The binder covers a patch of ribosome-binding factor A from Heliobacterium modesticaldum that includes a strand, the loops beside it and parts of the surrounding helices. It is a 68-residue minibinder with two helices joined by a loop. All structures and effects on binding described here are computed, not measured, and may be mistaken.

Target sequence: MAGHRMARMAEEIKRELARLLRDEMKDPRLGFVSITAVEVSGDGRHAKVYVSVMGDESARDNSQAALKQATGFLRTELSKSLRVRYVPELVFLSDLSIERGTRIARLLTEMENHDDAEAPR

Starting binder, which serves as the first lead: SKLEELLRMRREAEEFFDRKLREILEAEDESDEAKKRALELLPDHHEQISGQAAKKIKDAREEERRRQ

## Position 31

Q: What does Ser31Leu do in the binder's loop?

A: It is predicted to be very harmful and is dropped. Ser31 only grazes target Ile104, and with leucine the binder can no longer be placed reliably on the target. So slight a contact does not explain the loss, though the loop may need a small, polar residue here.

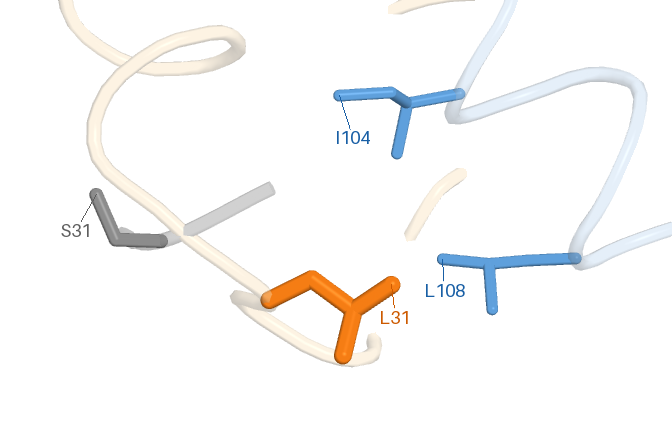
Ser31Leu near target Ile104 and Leu108, with the old side chain gray, the new one orange and target residues blue. Throughout, dashed lines are the polar contacts of just the one model drawn; the description keeps to bonds found in a majority of the models.

## Positions 25, 30, 35 and 53

Q: How do Leu25Phe, Glu30Met, Lys35Gly and Ala53Gly fare together?

A: This mutant is expected to be a weaker binder, so the current lead stays. Ala53 rests against target Phe32, which glycine hardly reaches. Met30 loses a faint contact with target Ile104, Gly35 brushes target Gly101, and position 25 stays off the interface. Glycines tend to destabilize helices, and binder Lys20 now lies near the like-charged target Arg106, but no single cause can be isolated.

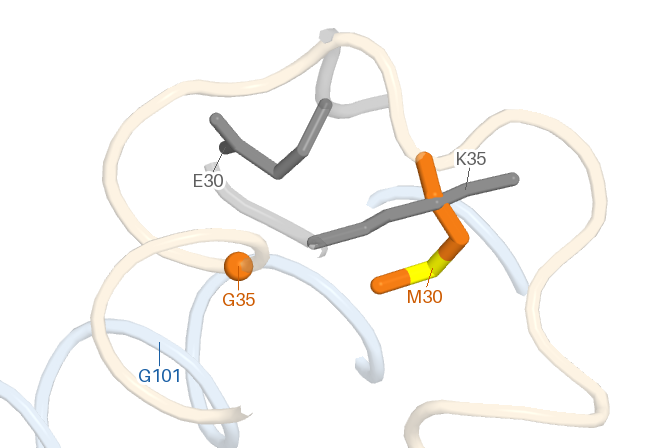
Glu30Met and Lys35Gly near target Gly101, with the old binder laid onto the new pose.

## Position 12

Q: What follows from Glu12Val in the first helix?

A: The substitution is predicted to be harmless, but brings no gain and is not kept. Glu12 has no lasting target contact, and valine only skims target Met54, probably burying too little surface to matter.

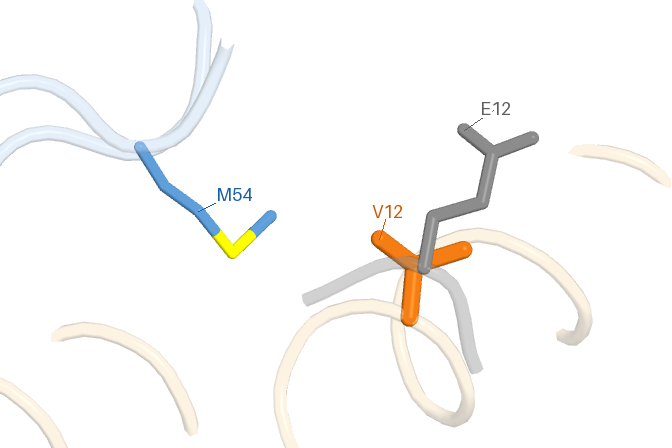
Glu12Val beside target Met54.

## Position 53

Q: What is the effect of Ala53Ile in the second helix?

A: The mutant is expected to be a stronger binder and becomes the current lead. Both residues lie against target Phe32, but isoleucine offers the aromatic ring more nonpolar surface, a likely source of the gain. Elsewhere, binder His45 picks up target Met54, while binder Gln48 loses its packing against target Ile35.

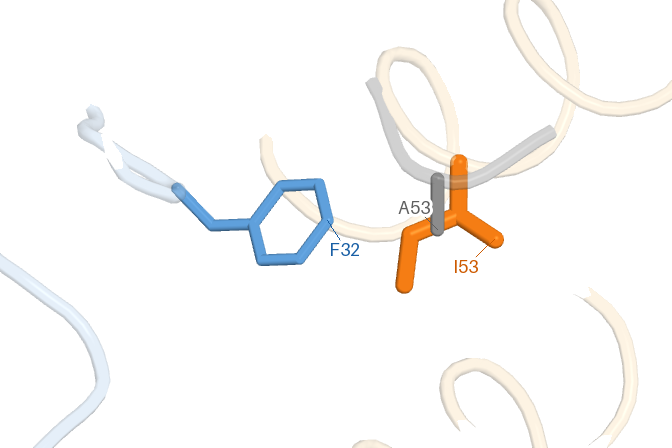
Ala53Ile beside target Phe32.

## Positions 20, 30, 52 and 55

Q: What happens with Lys20Phe, Glu30Trp, Gln52Tyr and Lys55Glu combined?

A: A much weaker binder is expected, and the set is discarded. No dependable complex emerges, so only the old contacts offer clues. Gln52 sits against target Arg22 and Phe32 and hydrogen-bonds to the backbone of Val33, an arrangement tyrosine may not reproduce. Lys55 lies along target Arg22 and Asp23, while Lys20 and Glu30 lightly touch the region around target Gly101. Any of the substitutions could be responsible.

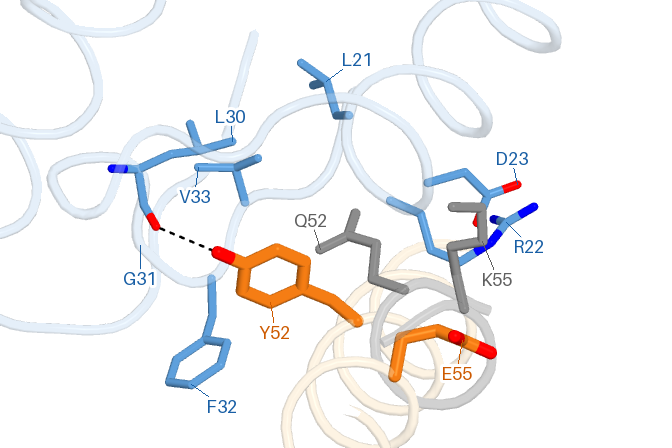
Gln52Tyr and Lys55Glu near target Arg22, Asp23, Phe32 and Val33.

## Position 56

Q: Does Lys56Arg change anything?

A: Predicted binding stays about level, and the current lead is retained. Arginine lies against target Phe32 as lysine does, presumably because both offer a long, partly nonpolar side chain. Binder His45 loses contact with target Met54 at no evident cost.

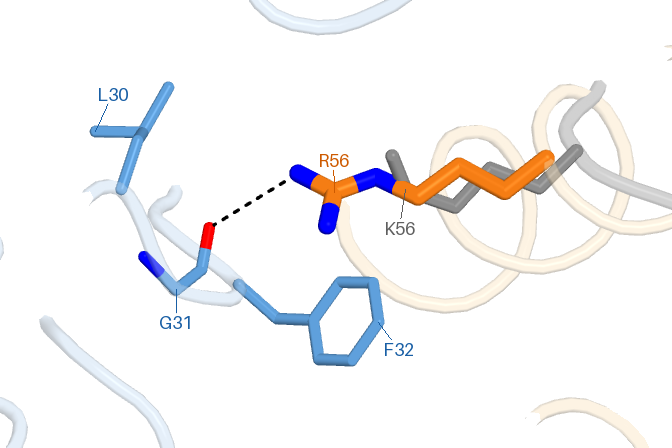
Lys56Arg near target Leu30, Gly31 and Phe32.

## Positions 7, 9, 27 and 56

Q: What comes of combining Leu7Lys, Met9Gln, Ala27Gly and Lys56Arg?

A: The combination is predicted to be helpful, and all four substitutions enter the current lead. Arg56 keeps the contact with target Phe32 and now hydrogen-bonds to the backbone of target Leu30 and Gly31, a role suited to its guanidinium group. Gln9 touches Phe32 as methionine did, Gly27 gives up a faint contact with target Gly101, and position 7 remains off the interface. The new hydrogen bonds may contribute, but Lys56Arg alone brings no gain, so the credit belongs to the set.

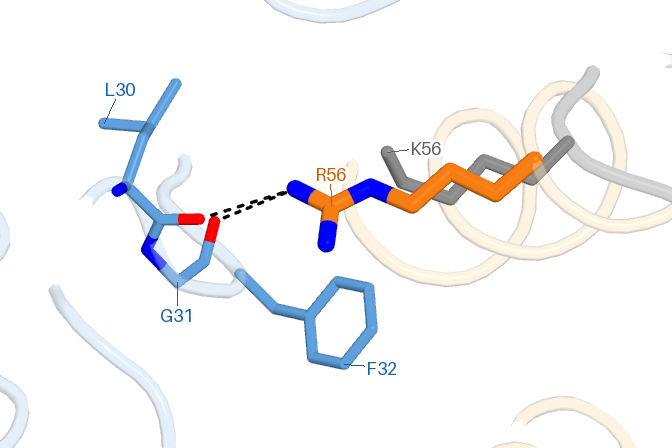
Lys56Arg with the target loop residues Leu30, Gly31 and Phe32.

## Position 51

Q: How does the second helix respond to Gly51Asp?

A: This change is predicted to be harmless and no more, so it is left out. Aspartate could in principle pair with target Arg22, but like glycine it only grazes that residue and forms no salt bridge.

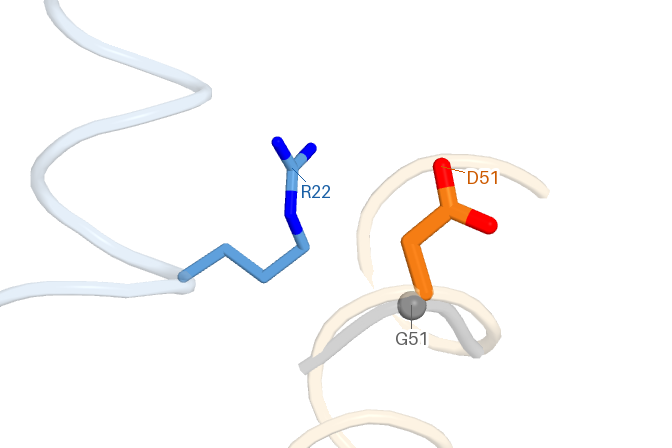
Gly51Asp near target Arg22.

## Position 17

Q: What does Phe17Ile do in the first helix?

A: It is expected to give a weaker binder and is rejected. Phe17 touches target Met54 lightly, and isoleucine makes no lasting contact. Binder Phe16 and Ile49 also lose Met54, although Ile49 gains target Ser34 and binder Gln52 regains target Phe32. The ring may therefore matter mainly by holding its neighbours in position.

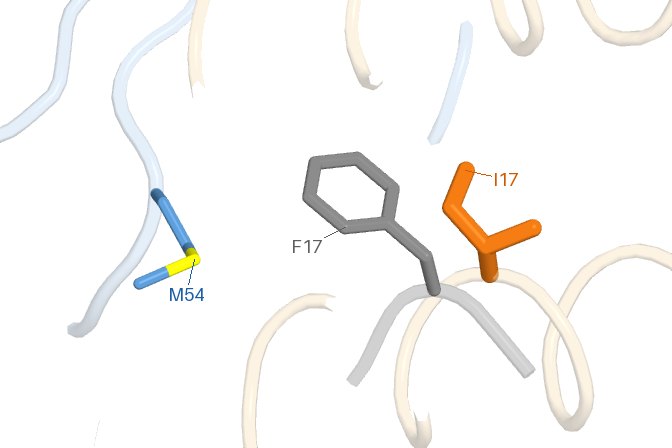
Phe17Ile near target Met54.

## Position 43

Q: What is the result of Pro43Tyr in the second helix?

A: A stronger binder is expected, and this mutant takes over as the current lead. Neither residue has a lasting target contact, yet the pose shifts. Binder Gln9 and Glu12 settle against target Met54, and binder Phe16 moves from Met54 to target Ile98. Binder Ile24 and Leu42 let go of target Thr102 and Ile98, respectively. Proline lacks the backbone NH needed for helical hydrogen bonding, so replacing it may let the helix relax into a better fit.

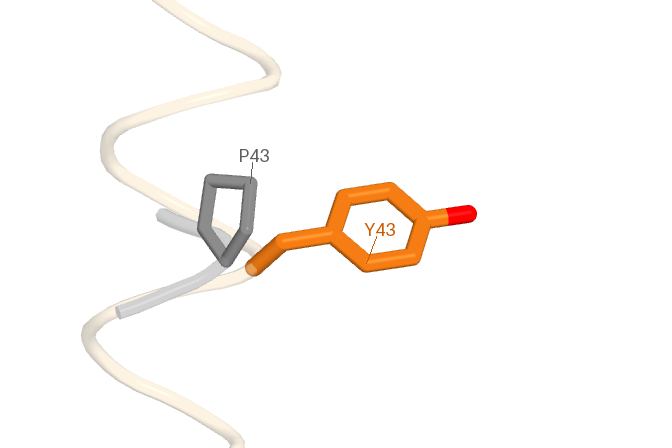
Pro43Tyr, with no target residue close enough to be drawn.

## Position 55

Q: How does Lys55Gln compare with the current lead?

A: The two are expected to bind about equally well, and lysine stays. Glutamine lies along target Arg22 just as lysine does, suggesting that this contact needs no positive charge. Binder Asp59 gains a salt bridge with target Lys26, while binder Leu41 loses target Thr36.

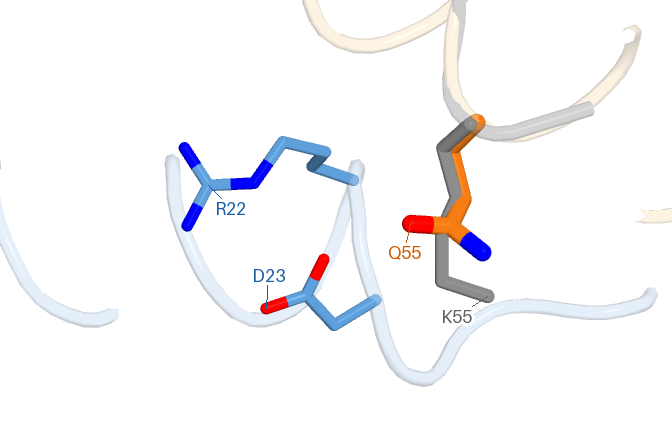
Lys55Gln near target Arg22 and Asp23.

## Positions 30, 34, 48 and 55

Q: What do Glu30Met, Ala34Arg, Gln48Glu and Lys55Arg do as a group?

A: They are predicted to be very harmful, and none is carried forward. Met30 loses the hydrogen bond that Glu30 makes to target Thr102, and Arg34 loses alanine's slight contact with target Ala105. Glu48 keeps the hydrogen bond to the backbone of target Ile35 but no longer nestles against that residue. Arg55 leaves target Arg22 for a salt bridge with Asp23, close to the like-charged Lys26. Binder Lys20 also releases target Glu99. This mutant alone cannot show which change costs most.

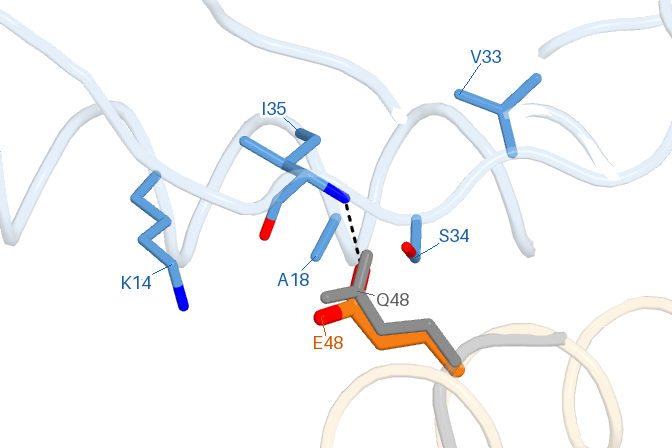
Gln48Glu near target Lys14, Ser34 and Ile35.

## Positions 16, 38, 49 and 55

Q: What is the outcome of Phe16Val, Ala38Val, Ile49Val and Lys55Arg together?

A: The mutant is expected to be a weaker binder, leaving the current lead in place. Val16 falls short of target Ile98, which phenylalanine reaches. Ile49 spans target Phe32, Val33 and Ser34, whereas valine keeps only Phe32. Position 38 has no lasting contact either way, and Arg55 again pairs with target Asp23 near Lys26. Lost nonpolar packing is a plausible cause, though no substitution is isolated.

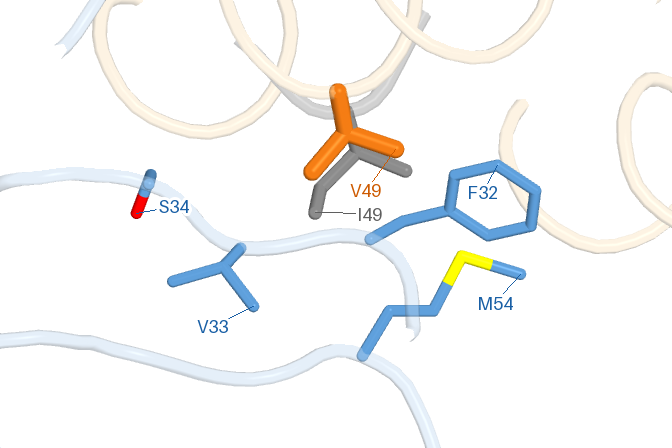
Ile49Val beside target Phe32, Val33, Ser34 and Met54.

## Position 41

Q: What happens with Leu41Lys in the second helix?

A: It is predicted to be harmless, with no advantage to earn it a place. Lysine preserves leucine's contacts with target Thr36 and Ile98, and adds a salt bridge to target Asp95 and a hydrogen bond to Ser97. The cost of pulling these polar groups out of water may offset what the new bonds provide.

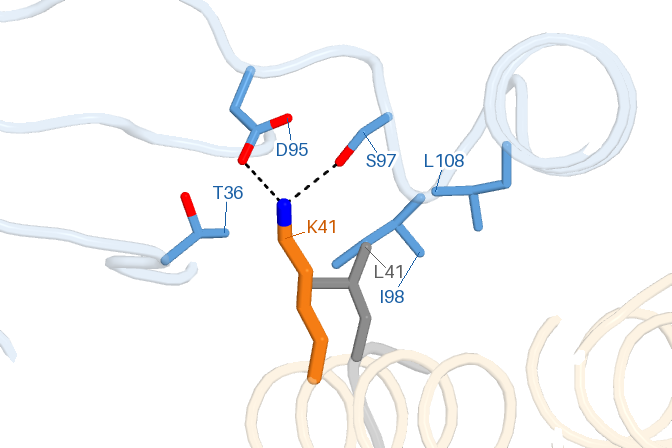
Leu41Lys among target Thr36, Asp95, Ser97 and Ile98.

## Position 48

Q: What does Gln48Glu do by itself?

A: A far weaker binder is expected, so glutamine stays. Glutamate retains the contact with target Ser34 and the hydrogen bond to the Ile35 backbone, but loses its packing against Ile35. It forms a salt bridge with target Lys14 while binder Asp44 loses its own, so the pairing merely changes hands. A charge pressed against the strand is probably less favorable than a neutral amide. This substitution could also account for much of the loss in the earlier group containing it.

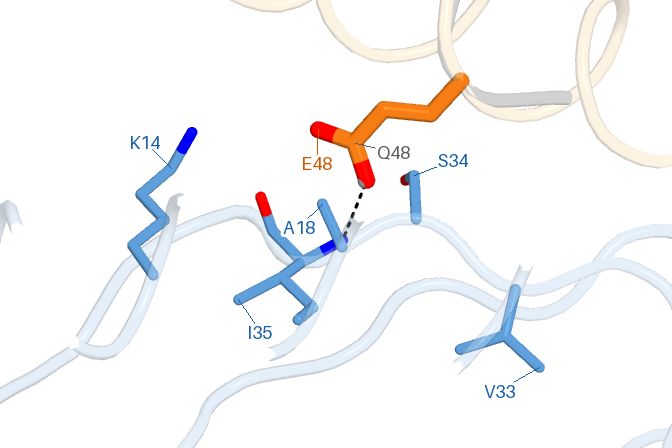
Gln48Glu with target Lys14, Ala18, Ser34 and Ile35.

## Position 30

Q: What is the effect of Glu30Gln in the binder's loop?

A: Little change in binding is predicted, and the current lead stands. Glu30 touches and hydrogen-bonds to target Thr102, while glutamine makes no lasting contact. That interaction therefore seems to contribute little.

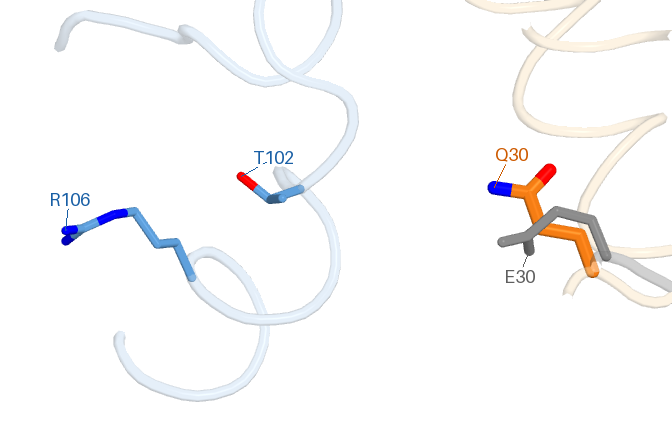
Glu30Gln near target Thr102 and Arg106.

## What the target wants

The best design carries Leu7Lys, Met9Gln, Ala27Gly, Pro43Tyr, Ala53Ile and Lys56Arg. It has a confidently modelled interface and is expected to be a much stronger binder than the starting design.

Final binder: SKLEELKRQRREAEEFFDRKLREILEGEDESDEAKKRALELLYDHHEQISGQIAKRIKDAREEERRRQ

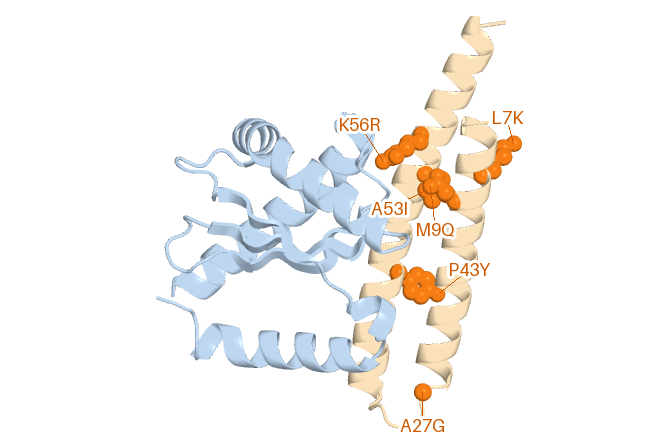
The final complex, with the target pale blue, the binder pale orange and side chains that differ from the start as orange spheres.

The predictions favor a second helix that covers target Phe32 and follows the adjoining strand. On the binder, that means substantial nonpolar side chains at 53 and probably 49, and a long one at 56, where arginine can reach the target backbone. Position 48 favors neutral glutamine. Gln52 bonds to the backbone of target Val33, His45 to target Ser34, and Asp44 pairs with target Lys14, although none of these three is substituted alone.

In the binder's first helix, the predictions favor phenylalanine at 17 and probably at 16, near the target's nonpolar Met54 and Ile98. Away from the contact surface, tyrosine is preferred to proline at 43. Binder positions 12, 30, 41, 51 and 55 each tolerate a polar or nonpolar replacement, but added salt bridges bring no predicted gain by themselves. The clearest things to avoid are glutamate at 48, leucine at 31 and isoleucine at 17, with further caution about shrinking the side chains that cover target Phe32 and Ile98.